The target is small ribosomal subunit protein bS6 from Synergistota.

Target sequence: MRPYEMLVLMSAELEDHKEEIEKIEEVLTGLEGEIVKTDAWGRKRLAYPIDKKTEGFYALFTFKLSPDQLGELNRVLGLRPNVYRQMVIRLDEK

Starting nanobody, numbered sequentially along the chain: QVQLQESGGGLVQAGGSLRLSCAASGNVSSIYEYGWYRQAPGKEREFVAGIIGYYTYYADSVKGRFTISRDNAKNTVYLQMNSLKPEDTAVYYCAALTDDGLPQYWGQGTQVTVSS

Predicted complex (target, then binder):
């Protein structure tokens, strides 16, 4: 298993961002990932509009996962209507 | 207040490369995201690339050809543009977004011209 960070951009219009964060955590654990921490960054202005929206909500997930599960992680998160973008980096690469 | 100054634009042949720089000054600790945008004559300004910390993302039209990066010691953001095409001809703008929800800050732009 390798250490990763994932920055997730989600809809700012969610009634409860904590609930969406928990669902993303369930995706990670369902892929046998180990969650190290989760940090909600909050609402921020978007660099460009997405579906005419000018704000989004960012959350940072720090976790360990097998590299062969990254494709499935990206696929499953891509099915969530409130997740606009996920950006993953591997922490053991500089 | 944040000030941005672009440099590195110019005339280049198709297939060539340029590196743009954007020097930030002022309250730079308030910046959570830098971006590059471009505007061709008669067209709307469009997003090119963004960087939040070390997380990078790109418009589909430039993926694999352009790379955004930053040097935190110099408070400078770069756009490495490779395999340039005439369609990349535009004024390129650096932008900064801050945590306080204020409007984006913009540089004055630098012209990039790609000849065939």

All structures and effects on binding described here are computed predictions, plausible perhaps, but not measured.

## Design 1: Y32F

Y32F, in the binder's CDR1, gives a large predicted loss. Y32 rests against target K44 and hydrogen-bonds to the backbone of target R45. Phenylalanine lacks the hydroxyl, which may matter in this parent, but the variant cannot be placed reliably on the target, so the cause is uncertain. The starting design remains the parent.

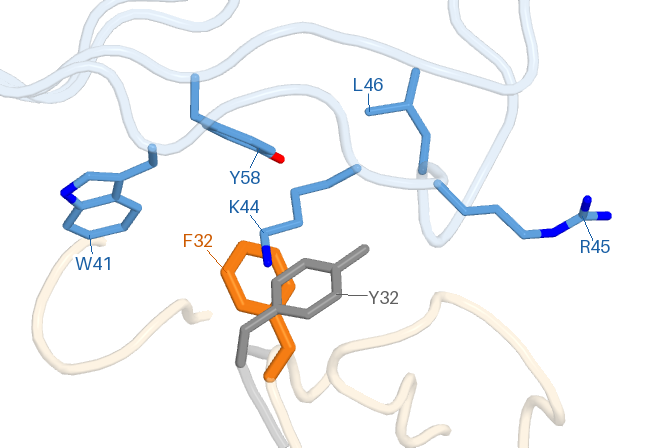
Y32F beside target K44 and R45, with the old side chain in gray, the new one in orange and target residues in blue. Each close-up shows one of several predicted models, with close polar atoms joined by dashes; the discussion ignores those that don't recur across predictions.

## Design 2: G53R

Predicted affinity increases with G53R in CDR2. Glycine makes no consistent contact, whereas arginine lies against target W41. Its long side chain probably covers aromatic surface that glycine leaves unused. Although binder L97 loses contact with target A47, this design becomes the parent.

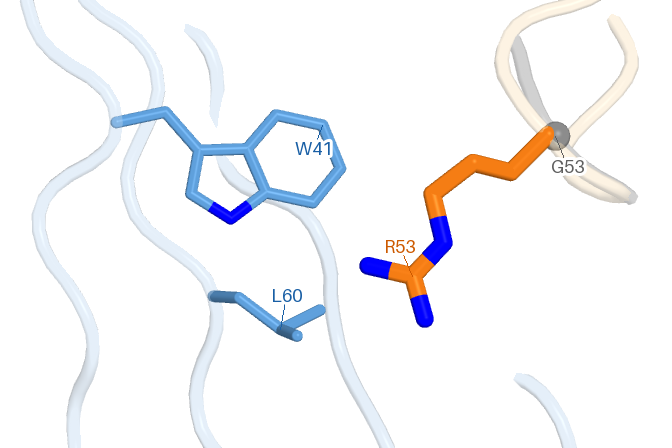
G53R with target W41 and L60.

## Design 3: Y54L

The CDR2 swap Y54L is predicted to be harmless, but no improvement. Leucine packs against target I89 just as tyrosine does, suggesting that this nonpolar contact does not require a ring. The parent keeps Y54.

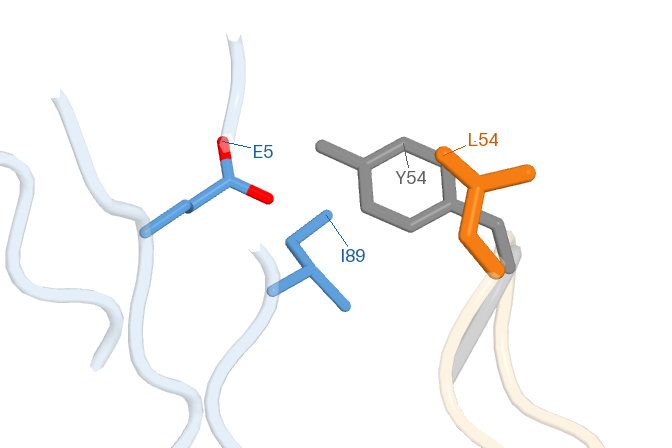
Y54L near target E5 and I89.

## Design 4: Y55Q

Y55Q, also in CDR2, is predicted to be very harmful. Y55 hydrogen-bonds to target E5 and packs against it and target L7, L60, M87 and I89, a largely hydrophobic patch on the strands. With glutamine, no dependable binding pose emerges. A smaller, polar side chain presumably covers this patch poorly, and the swap is dropped.

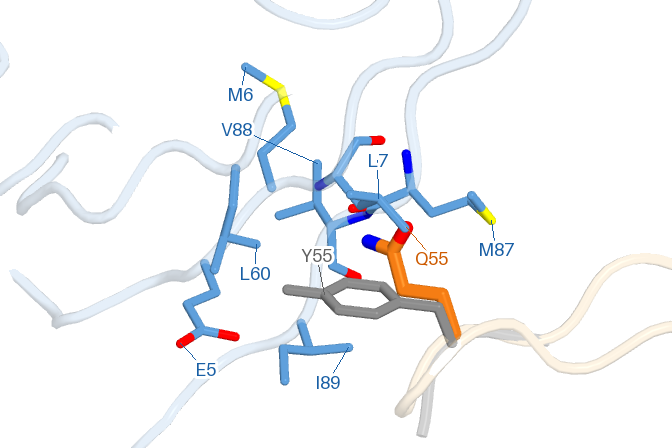
Y55Q laid onto the parent's pose, with target residues including E5, L7, L60, M87 and I89.

## Design 5: Y32F with R53 present

Y32F, now made in the parent carrying R53, yields a predicted gain. The hydrogen bond to target R45 disappears, but the ring keeps its contact with target K44 and adds target W41 and Y58, aromatic neighbors well suited to phenylalanine.

Nearby contacts rearrange. Binder Y37 trades its packing and hydrogen bond at target A47 for contact with target Y48. Binder F47 also leaves A47, binder L97 regains it, and binder G101 forms a backbone hydrogen bond with target R45.

Only R53 distinguishes this design from design 1, so the predicted effect of F32 depends on context. R53 may steady a pose in which both side chains meet target W41. The new parent carries both swaps.

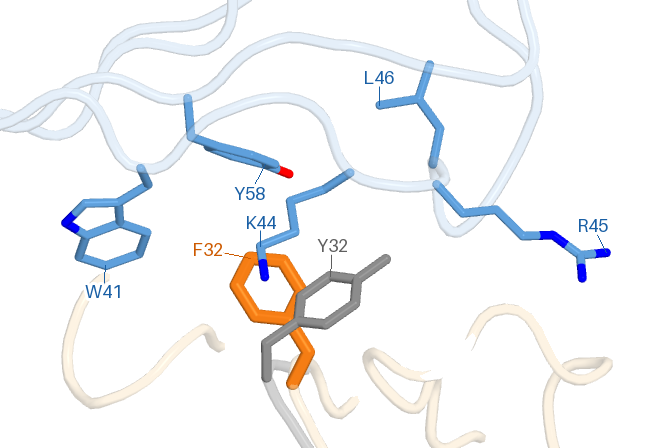
Y32F in the R53 parent, with target W41, K44, R45 and Y58.

## Design 6: Y55F

Y55F is predicted to be helpful. The ring gives up its hydrogen bond to target E5, retains all its packing partners and adds target M6. Binder R53 now forms a salt bridge with E5. Together with design 4, this suggests that the patch needs the nonpolar ring, while a neighbor can pair with the acidic E5.

Elsewhere, binder Y37 leaves target Y48 and recovers its hydrogen bond to the backbone of target A47. Binder F47 again touches A47, and binder Q104 loses its hydrogen bond there. The parent now carries F32, R53 and F55.

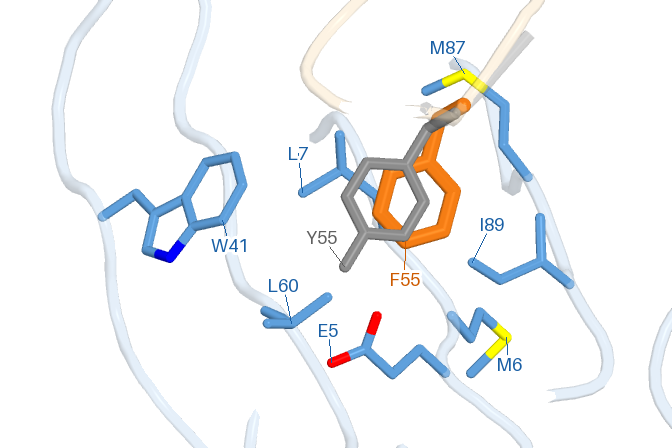
Y55F among target E5, M6, L7, L60, M87 and I89.

## Design 7: T56L

Predicted affinity decreases sharply with T56L in CDR2. Both side chains only graze target M87, and the sole contact lost is between binder F47 and target A47. These contacts do little to explain the result, though threonine might support the loop's shape. T56 stays.

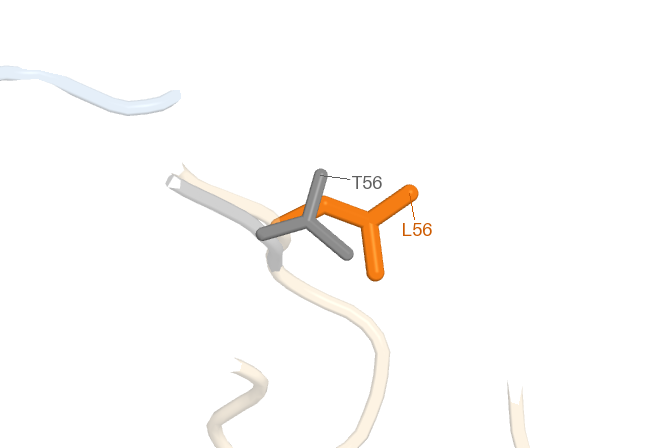
T56L, with no target residue close enough to be drawn.

## Design 8: R53E

Reversing the charge with R53E leaves predicted affinity essentially unchanged. The salt bridge with target E5 is lost, but glutamate still lies against target W41. The benefit over glycine therefore seems to come from covering W41 rather than from positive charge.

Binder Y37 picks up target Y48, and binder Q104 hydrogen-bonds to target A47. Binder F47 lets go of A47, so losing that contact need not be costly. The parent retains R53.

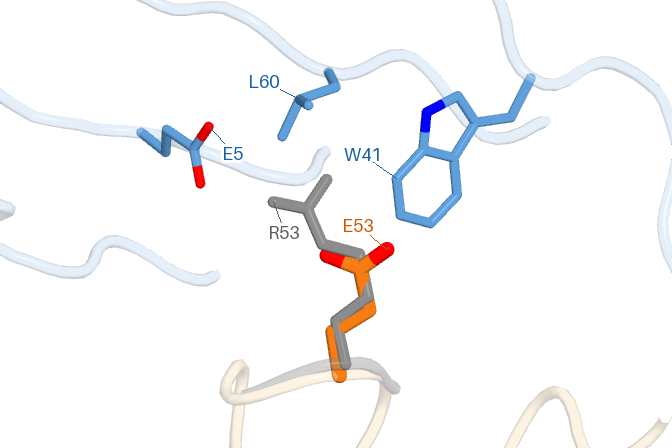
R53E with target E5, W41 and L60.

## Design 9: F32H

A large predicted loss follows F32H. Histidine still meets target W41 and K44 but no longer reaches target Y58, and its smaller, more polar ring probably suits this aromatic site less well. Binder D99 gains a backbone hydrogen bond with K44, while binder F47 loses target A47. F32 is kept.

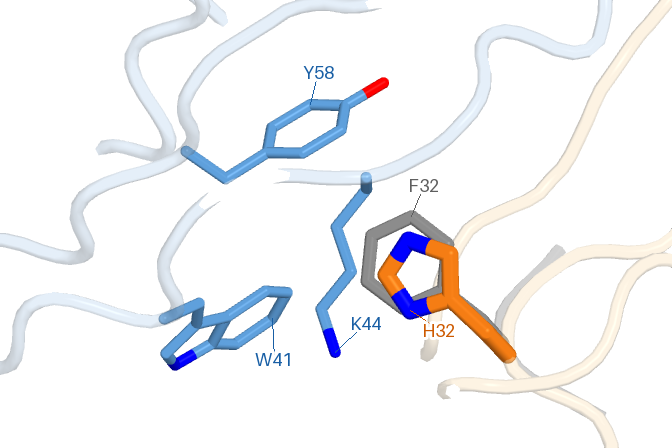
F32H with target W41, K44 and Y58.

## Design 10: L97R

In CDR3, L97R is predicted to be strongly harmful. Leucine packs against target R45 and A47. Arginine keeps the A47 contact but replaces packing on R45 with a hydrogen bond to its backbone. The binder's D99 and F47 contacts change as in design 9. A positive charge close to target K44 and R45 may be unfavorable, and the new hydrogen bonds appear not to compensate. The parent keeps L97.

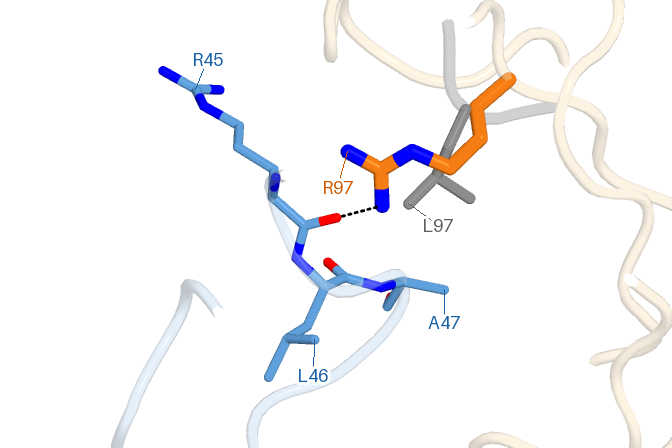
L97R beside target R45, L46 and A47.

## Design 11: F55W

F55W causes a steep decrease in predicted affinity. Tryptophan adds hydrogen bonds to the backbones of target E5 and M87 and reaches target W41, but loses target M6. The salt bridge from binder R53 to E5 also breaks, although design 8 suggests that this alone costs little. The larger ring may fit the patch awkwardly despite its extra contacts. F55 stays.

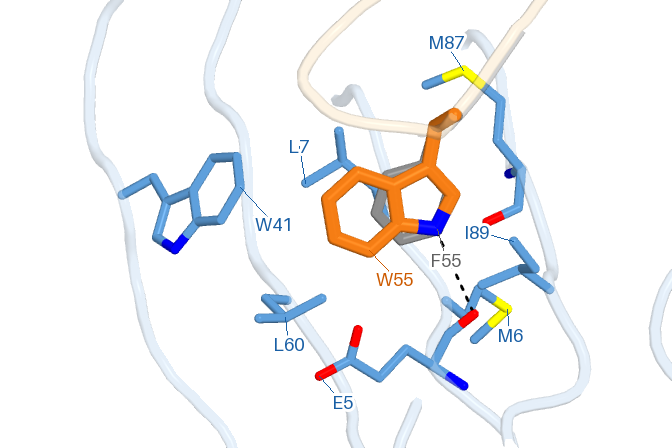
F55W among target E5, M6, L7, W41, L60, M87 and I89.

## Design 12: L102K

The CDR3 swap L102K brings neither a predicted gain nor a loss. Leucine and lysine both only brush target R45, and the binder's Y37, F47 and Q104 contacts shift as in design 8. The position seems peripheral enough to tolerate a charge. The parent is unchanged.

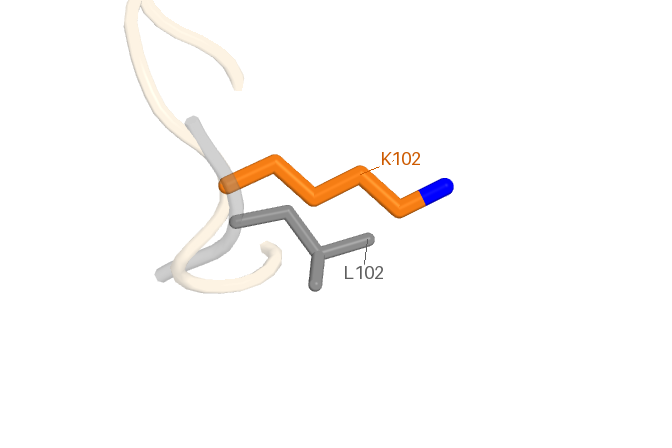
L102K, with no target residue near enough to be shown.

## Design 13: F32D

With F32D, predicted affinity decreases substantially. Aspartate holds none of the ring's contacts with target W41, K44 and Y58. Binder E33 gains a salt bridge with K44, binder I52 moves from target L7 to K44, binder Y57 reaches target A47, and binder L97 loses target R45. A short, charged side chain apparently cannot replace the ring's packing, even with a basic residue nearby. The swap is discarded.

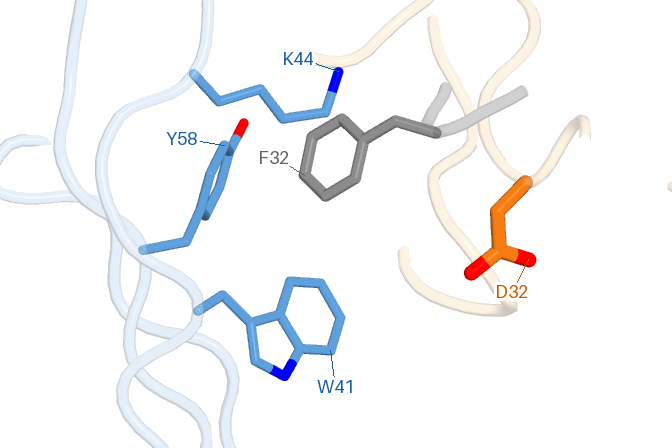
F32D with target W41, K44 and Y58.

## Design 14: Y57T

Y57T, in CDR2, produces a large predicted loss. Threonine touches the same target residues as tyrosine, R85 and M87, so the pattern of contacts offers no explanation. The broad ring may simply cover those long side chains more fully. Y57 is retained.

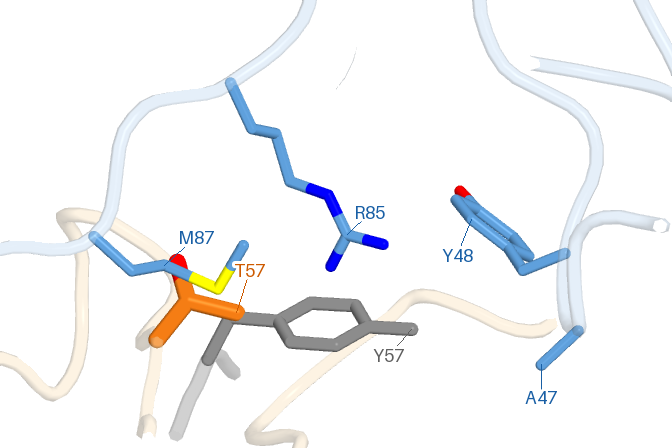
Y57T with target A47, Y48, R85 and M87.

## Design 15: D99P

The CDR3 swap D99P is predicted to be very harmful. Aspartate forms a salt bridge with target K44, whereas proline makes only glancing contact with target K44 and R45. Binder L97 also loses R45, and binder F47 loses target A47. The missing charge pair and proline's constraint on the loop could both contribute, and this swap cannot separate them. D99 stays.

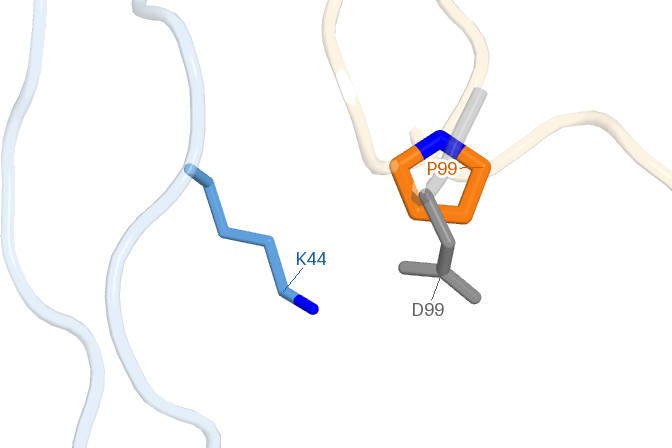
D99P beside target K44.

## Design 16: Y54F

Y54F is predicted to be neutral. In this parent Y54 only skims target I89, and phenylalanine does the same. As in design 3, the tyrosine hydroxyl appears dispensable. The swap is not carried forward.

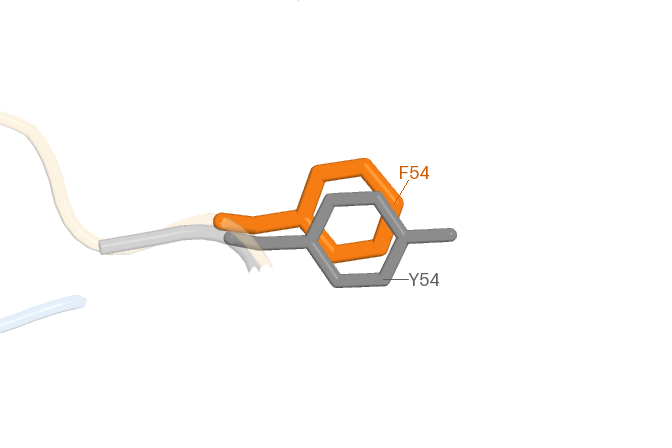
Y54F, with no target residue close enough to be drawn.

## The best design

Design 6, combining Y32F, G53R and Y55F, is the best overall. It shows a large predicted gain over the starting nanobody, and its interface is modelled with confidence.

Final sequence: QVQLQESGGGLVQAGGSLRLSCAASGNVSSIFEYGWYRQAPGKEREFVAGIIRYFTYYADSVKGRFTISRDNAKNTVYLQMNSLKPEDTAVYYCAALTDDGLPQYWGQGTQVTVSS

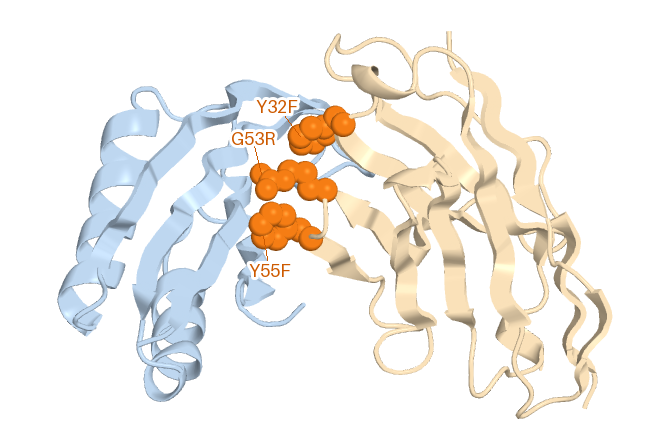
The whole final complex, with the target in pale blue, the binder in pale orange and the side chains that differ from the start as orange spheres.

## What the target wants from a binder

The predictions favor phenylalanine at two binder positions. At 55, it covers the hydrophobic patch of target M6, L7, L60, M87 and I89, where tyrosine does less well and glutamine and tryptophan do far worse. At 32, it meets target W41, K44 and Y58, but is favored only after G53R. Position 53 appears to need a side chain that reaches target W41, and either arginine or glutamate serves.

Around this core, the predictions favor keeping binder Y57 against target R85 and M87, nonpolar L97 against target R45 and A47, and acidic D99 paired with target K44. Binder T56 is also worth keeping, despite its marginal contact. Binder I52 packs against target L7, W41 and Y58, and framework Y37 and F47 engage the target's A47–Y48 loop, but these three positions are untested.

Binder positions 54 and 102 tolerate the swaps tried without predicted benefit. The changes to avoid are histidine or aspartate at 32, a smaller polar or bulkier side chain at 55, leucine at 56, threonine at 57, arginine at 97 and proline at 99. Overall, the predictions favor well-fitted nonpolar packing over added hydrogen bonds.